# A nanobody against a Campylobacter DUF1425 lipoprotein

The surface this nanobody covers is a patch of beta strands and neighboring loops, where leucines lie among charged and polar side chains. It belongs to a putative periplasmic lipoprotein (DUF1425 domain) from Campylobacter.

Target sequence: MKKLAMFLICAMLFGCAGNSDIVLGDNGYNSNLVSLEAIDRDIVQGINHRFNDLGLLEFQVILKSNSEMDVAYKVIWLDESGFELRNSIDESYKVLRLNANRQISINKLAQDKRAKSFKIYLTTKGL

Starting nanobody: QVQLQESGGGLVQSGGSLRLSCAASRNIFRSAVVGWYRQAPGNQRELVASIYSGGDTDYVDSVKGRFTISRDIAENTVYLQMNSLNPEDTAVYYCKGAWDYDNGVNYYWGKGTQVTVSS

All structures and binding outcomes here are computed predictions, and none comes from an assay. Numbering runs sequentially along each chain and follows no antibody scheme. Each mutant is built on the best design so far, which I call the parent.

## Aspartates in CDR3 and CDR2

For the Asp100Phe mutant, predicted affinity declines. In the parent, this CDR3 aspartate forms a salt bridge with the target's Lys108 and hydrogen-bonds to the backbone of Leu109. Phenylalanine can do neither, and the mutant cannot be placed reliably. Those bonds probably outweigh any repulsion from the target's nearby Asp90.

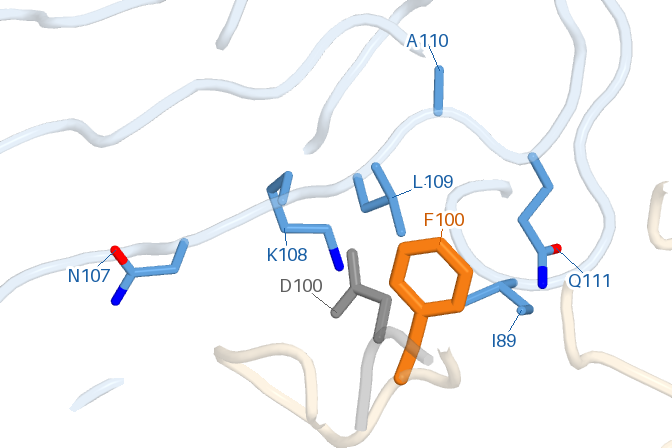
Asp100Phe near the target's Lys108 and Leu109, with the old side chain gray, the new one orange and target residues blue. Only one of the repeated predictions is pictured each time, with dashes for its possible hydrogen bonds; the text follows the consensus of the predictions, so the two can differ.

Modeling suggests that, with Asp58Thr and Asp102Ser, the binder retains its affinity. CDR2's Asp58 gives up a salt bridge to the target's Lys113, which threonine only brushes, while CDR3 position 102 loses a faint contact with the target's Lys94. The bridge looks dispensable, at least in this pairing, but the parent stays.

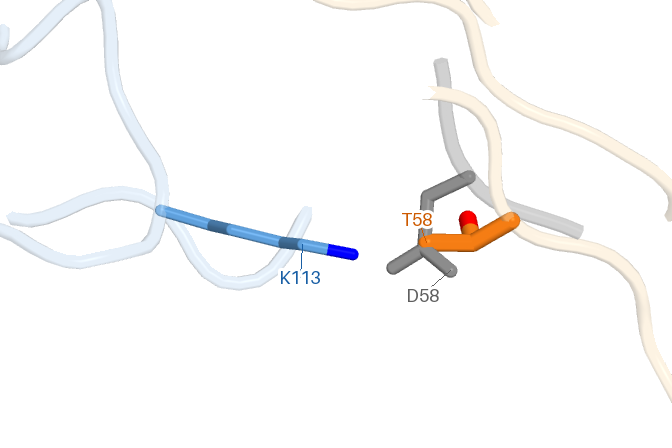
Asp58Thr beside the target's Lys113.

## CDR1 and CDR2 around the target's Leu54 and Leu56

Judged against the parent, Ser50Asp has a far looser predicted hold. The CDR2 serine just grazes the target's Leu54, and with aspartate no dependable binding mode emerges. A likely reason is that a larger, polar side chain fits poorly against this leucine, especially when it carries a charge.

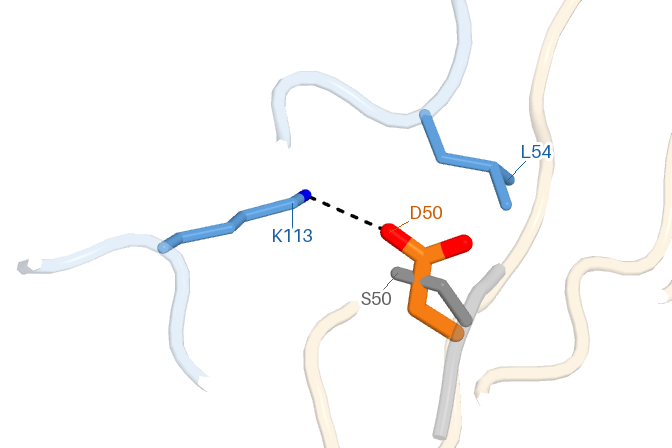
Ser50Asp with the target's Leu54 and Lys113.

Ser31Gly in CDR1 is predicted to have a neutral influence on binding. Serine lightly touches the target's Ile89 and Gln111, and glycine keeps only the Gln111 contact. The hydroxyl seems to contribute little, and the change is not kept.

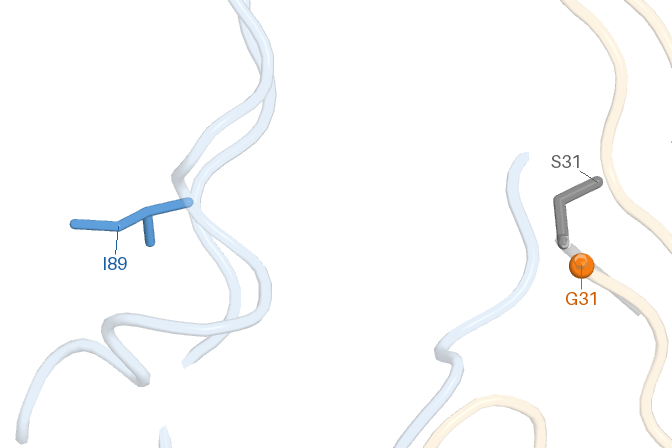
Ser31Gly near the target's Ile89.

With Val33Ile and Asp58Ile together, computed affinity falls sharply. The parent's Val33 rests against the target's Leu56 and its Asp58 pairs with Lys113, whereas the mutant has no trustworthy pose. Since threonine was tolerated at 58, crowding at 33 is a reasonable suspect, though neither isoleucine is tested alone.

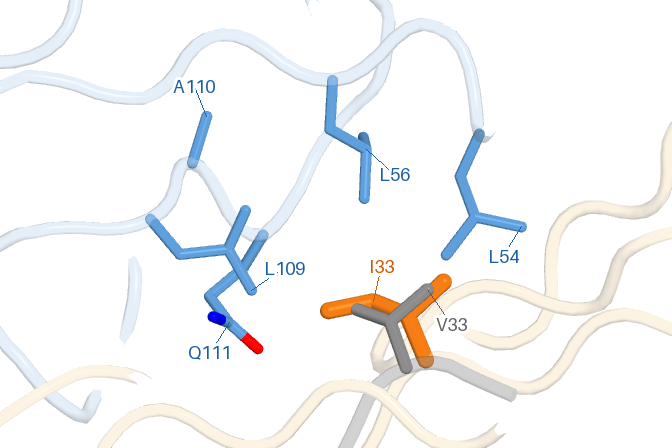
Val33Ile among the target's Leu54, Leu56, Leu109 and Gln111.

Upon Tyr52Arg, the modeled binder loses affinity. This CDR2 ring lies against the target's Leu56 and Lys113. Arginine would replace a broad aromatic surface with a flexible chain and bring positive charge toward the lysine, which may be why its placement is uncertain.

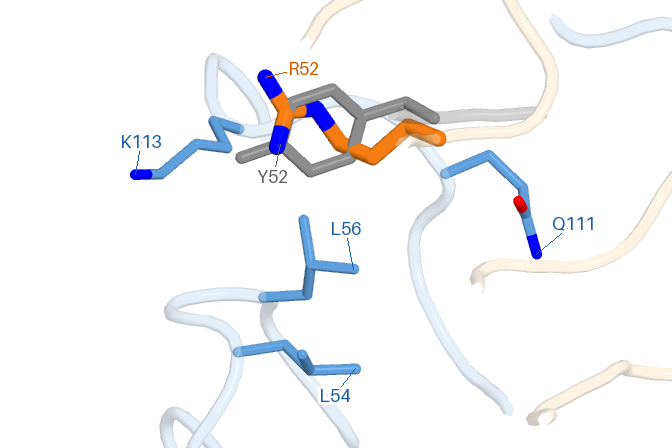
Tyr52Arg with the target's Leu54, Leu56 and Lys113.

Next to the parent, the Gly35Lys and Ser53Thr mutant has a much weaker predicted grip. CDR1's Gly35 skims the target's Leu54, and CDR2's Ser53 hydrogen-bonds to the target's Gln111. The mutant yields no convincing complex. A long, charged lysine plausibly has no room where glycine sat, but threonine's extra methyl could also matter.

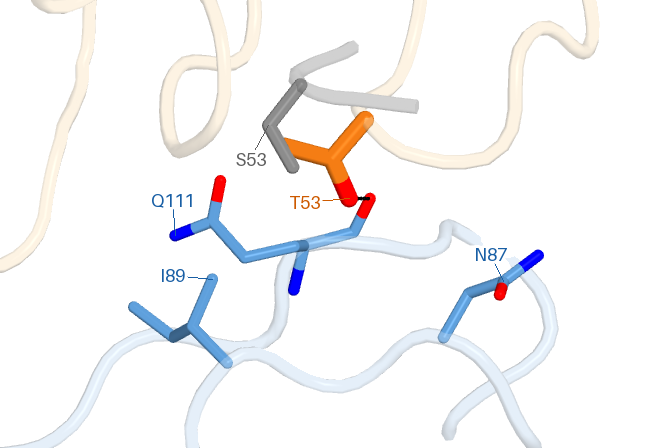
Ser53Thr near the target's Asn87, Ile89 and Gln111.

## CDR2 and the loop around the target's Asp112

Gly54Asn in CDR2 favors binding in the prediction. Glycine makes no lasting contact, while asparagine reaches the target's Asp112 and hydrogen-bonds to it. The binder's Ser53 also gains a backbone-to-backbone bond with the target's Gln111. An amide is a natural donor for a carboxylate, and it may help seat the loop. This mutant becomes the parent.

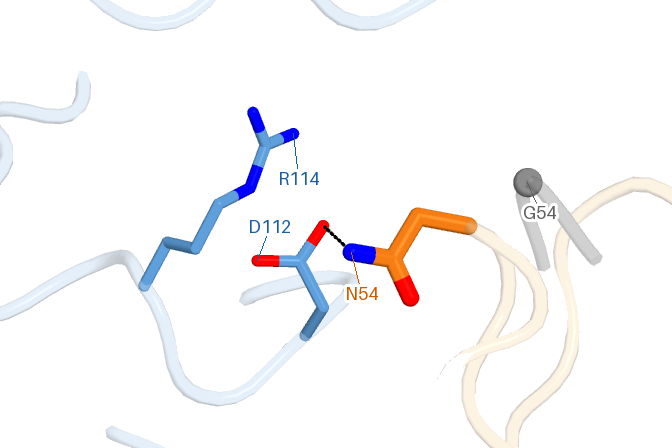
Gly54Asn with the target's Asp112 and Arg114.

For Tyr52Glu combined with Asp100Phe, predicted affinity drops steeply. In this parent, Tyr52 bonds to the backbone of the target's Leu54 and contacts Leu56, Asp112 and Lys113, while Asp100 still holds the target's Lys108 and Leu109. No reliable pose survives replacing both. Each position has already suffered from a single change, so both probably contribute.

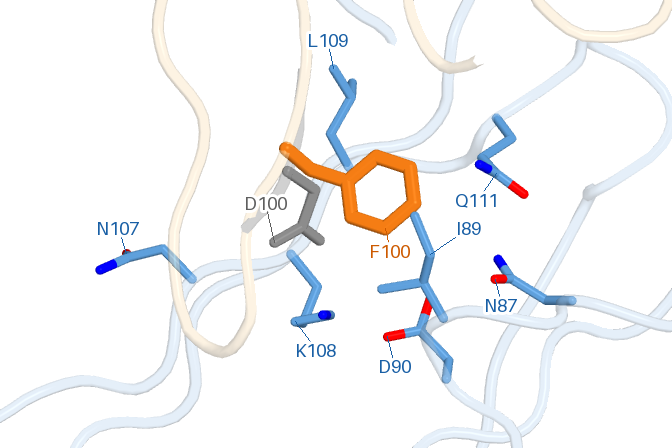
Asp100Phe with the target's Asp90, Lys108 and Leu109.

## CDR3 along the strand around the target's Asn107

Modeling suggests that the binder gains affinity with Asn103Ser and Gly104Ser. Asn103 has no consistent partner, but Ser103 settles against the target's Ile106 and forms a backbone-to-backbone hydrogen bond with Asn107. Position 104 only grazes that asparagine, before and after. The pair may shape CDR3 to lie along the strand, though the credit cannot be divided. Both serines are carried forward.

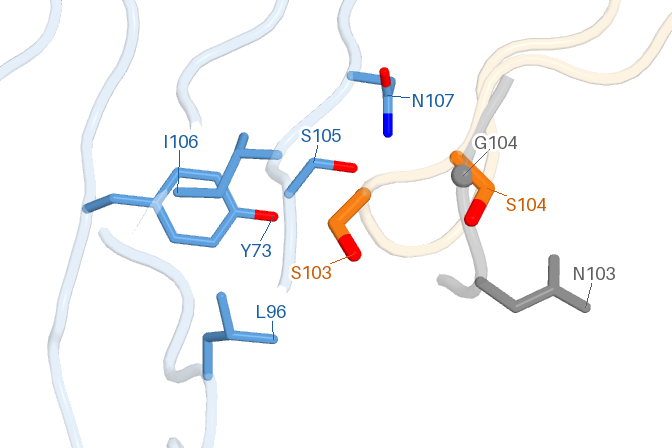
Asn103Ser and Gly104Ser near the target's Ile106 and Asn107, with the old binder laid onto the new pose.

Compared with that parent, Ala98Ser plus Val105Leu has a far looser modeled hold. Valine lies across the target's Asn107, Lys108 and Leu109; leucine keeps only Leu109 and picks up Glu58. Position 98 loses its light touch on the target's Leu54. Although the binder's Ser103 adds a bond to Asn107, its Tyr37 and Asp100 lose packing against Leu54 and Leu109, respectively. Either change could be unsettling the fit over these leucines.

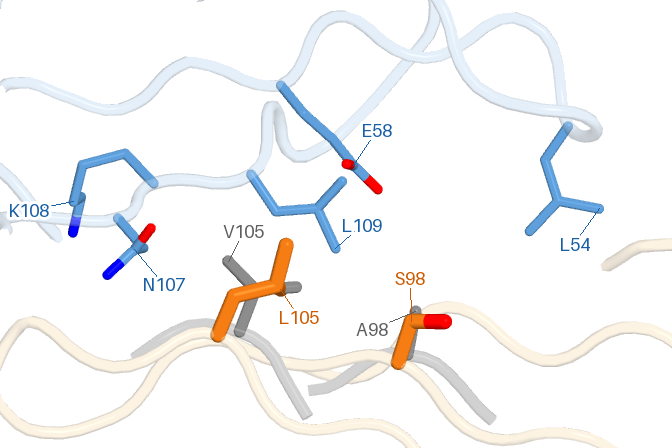
Val105Leu and Ala98Ser with the target's Leu54, Glu58, Asn107 and Leu109.

Together, Lys96Asn and Val105Phe are predicted to disfavor binding. Phenylalanine keeps valine's partners and adds the target's Glu58 and a backbone bond to Asn107. Asn96, however, loses the salt bridge to the target's Asp53, and the binder's framework Tyr37 lets go of Asp53 and Leu54. Contacts gained elsewhere evidently do not compensate, and the loss cannot be assigned to one change.

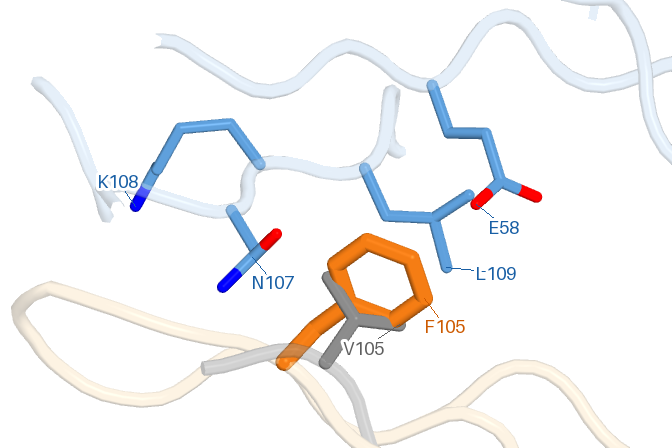
Val105Phe with the target's Glu58, Asn107, Lys108 and Leu109.

For Val105Ile, computed affinity holds steady. Isoleucine preserves the contacts with the target's Asn107, Lys108 and Leu109 and extends to Glu58, while the binder's Ser103 adds a bond to Asn107. It is beta-branched like valine, which may explain the easy fit. The parent keeps valine.

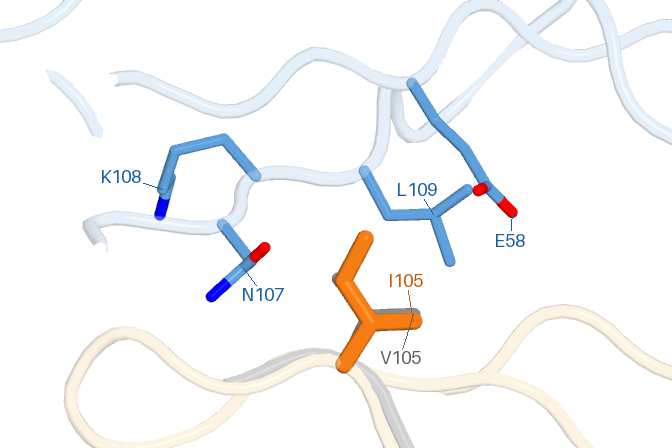
Val105Ile beside the target's Glu58, Asn107, Lys108 and Leu109.

Upon Trp99Leu, the binder is predicted to gain affinity. Tryptophan only brushes the target's Leu109, and leucine has no regular partner. Elsewhere, the binder's Ser53 exchanges its backbone-to-backbone bond with Gln111 for another hydrogen bond to that target residue, and its Asn54 stops packing against Asp112. These contacts do not explain the gain. Leu99 joins the parent.

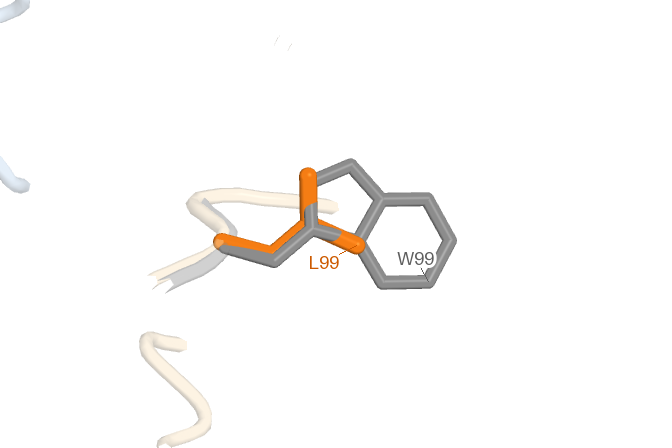
Trp99Leu, with no target residue close enough to be drawn.

## The target's Asp53–Glu58 stretch and the adjoining strand

Judged against the parent, Ser50Asn with Tyr107His has a far weaker predicted hold. Asn50 gains a hydrogen bond to the backbone of the target's Leu54, and His107 keeps tyrosine's bond to the target's Glu58. The binder's Val33 now meets Leu54, but its framework Leu47 no longer does. Crowding at 50 would fit the earlier aspartate result, although histidine may share the blame.

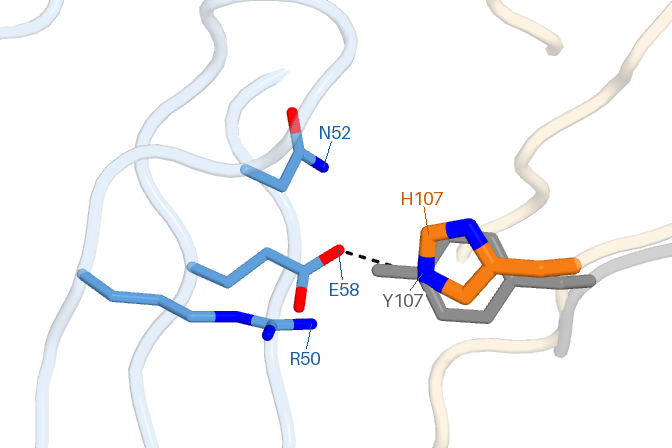
Tyr107His with the target's Arg50, Asn52 and Glu58.

Ser31Phe in CDR1 with Asn106Phe in CDR3 favors binding in the model. Neither ring makes sustained contact with the target. Instead, the binder's Ala32 comes against the target's Leu109 and Gln111, and its Val33 against Leu54, while its Ser53 loses a hydrogen bond to Gln111. The benefit is probably indirect, perhaps through loop shape, and neither change is isolated. Both enter the parent.

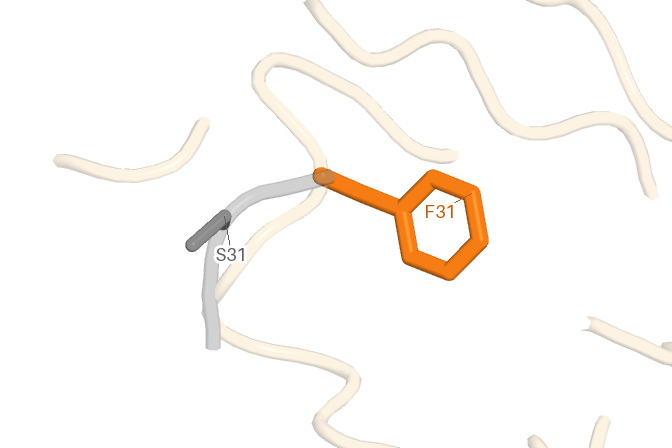
Ser31Phe, with no target residue near enough to be shown.

For Lys96Leu, predicted affinity is about unchanged. The CDR3 lysine forms a salt bridge with the target's Asp53 and leans on Leu54; leucine merely grazes Leu54, and the binder's Tyr107 gains packing against the target's Glu58. The bridge thus appears expendable here, so its loss alone may not explain the earlier mutant containing Lys96Asn. The parent keeps lysine.

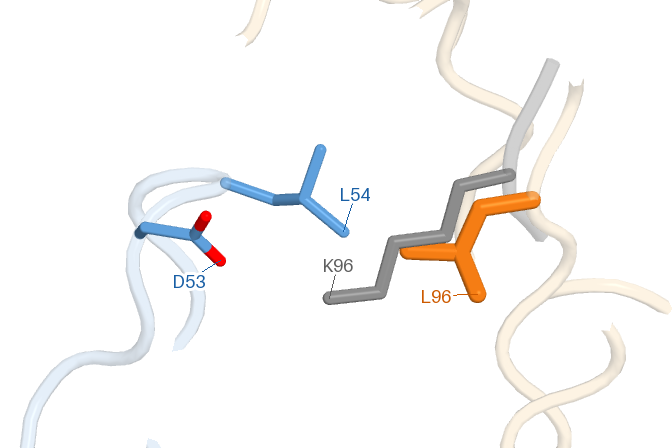
Lys96Leu beside the target's Asp53 and Leu54.

Modeling suggests that Val105Ile, made on the current parent, leaves affinity where it is. Isoleucine again adds the target's Glu58 to valine's partners, while the binder's Asp100 loses contact with the target's Ile89. The extra carbon brings no evident advantage, and valine stays.

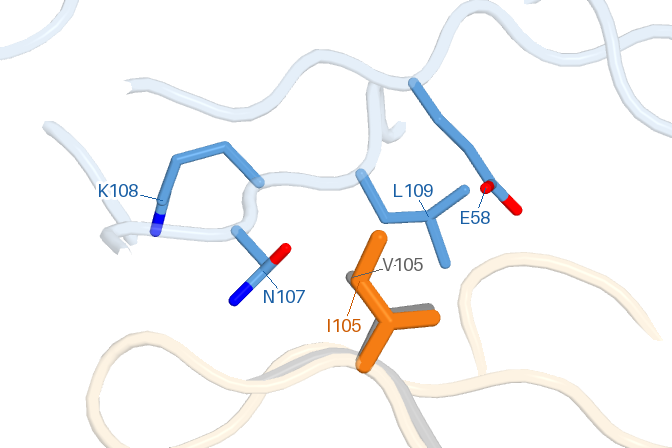
Val105Ile with the target's Glu58 and Asn107 through Leu109.

## The interface as a whole

The best design carries Ser31Phe, Gly54Asn, Trp99Leu, Asn103Ser, Gly104Ser and Asn106Phe. It is predicted to bind far better than the starting nanobody, with a confidently modeled interface.

Final nanobody: QVQLQESGGGLVQSGGSLRLSCAASRNIFRFAVVGWYRQAPGNQRELVASIYSNGDTDYVDSVKGRFTISRDIAENTVYLQMNSLNPEDTAVYYCKGALDYDSSVFYYWGKGTQVTVSS

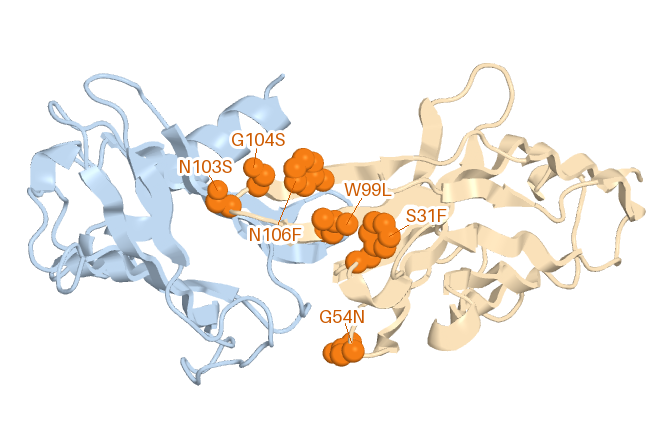
The final complex, with the target pale blue, the binder pale orange and side chains that differ from the start shown as orange spheres.

The predictions favor close, nonpolar cover for the target's Leu54, Leu56 and Leu109, supplied by the binder's Ala32, Val33, Tyr37, Tyr52 and Val105. Position 52 is best left aromatic, and valine or isoleucine suits 105.

Around that cover, they favor well-placed polar groups. The binder's Asp100 pairs with the target's Lys108 and the Leu109 backbone, and its Ser103 lies backbone to backbone with Asn107. Its Tyr37 bonds to the target's Asp53, its Ser53 to Gln111, and its Tyr107 to Asn52 and Glu58. Asparagine at binder position 54 helps when introduced, although its Asp112 contact is not retained in the final model. The salt bridges from the binder's Asp58 and Lys96 appear more negotiable than the one from Asp100.

The predictions argue against charge at binder position 52, phenylalanine at 100 and larger polar residues at 50. Extra bulk at 33 or 35 is also suspect, though seen only in paired changes. Positions 31, 99 and 106 deserve attention despite making no sustained contact, since the favored changes there seem to act indirectly.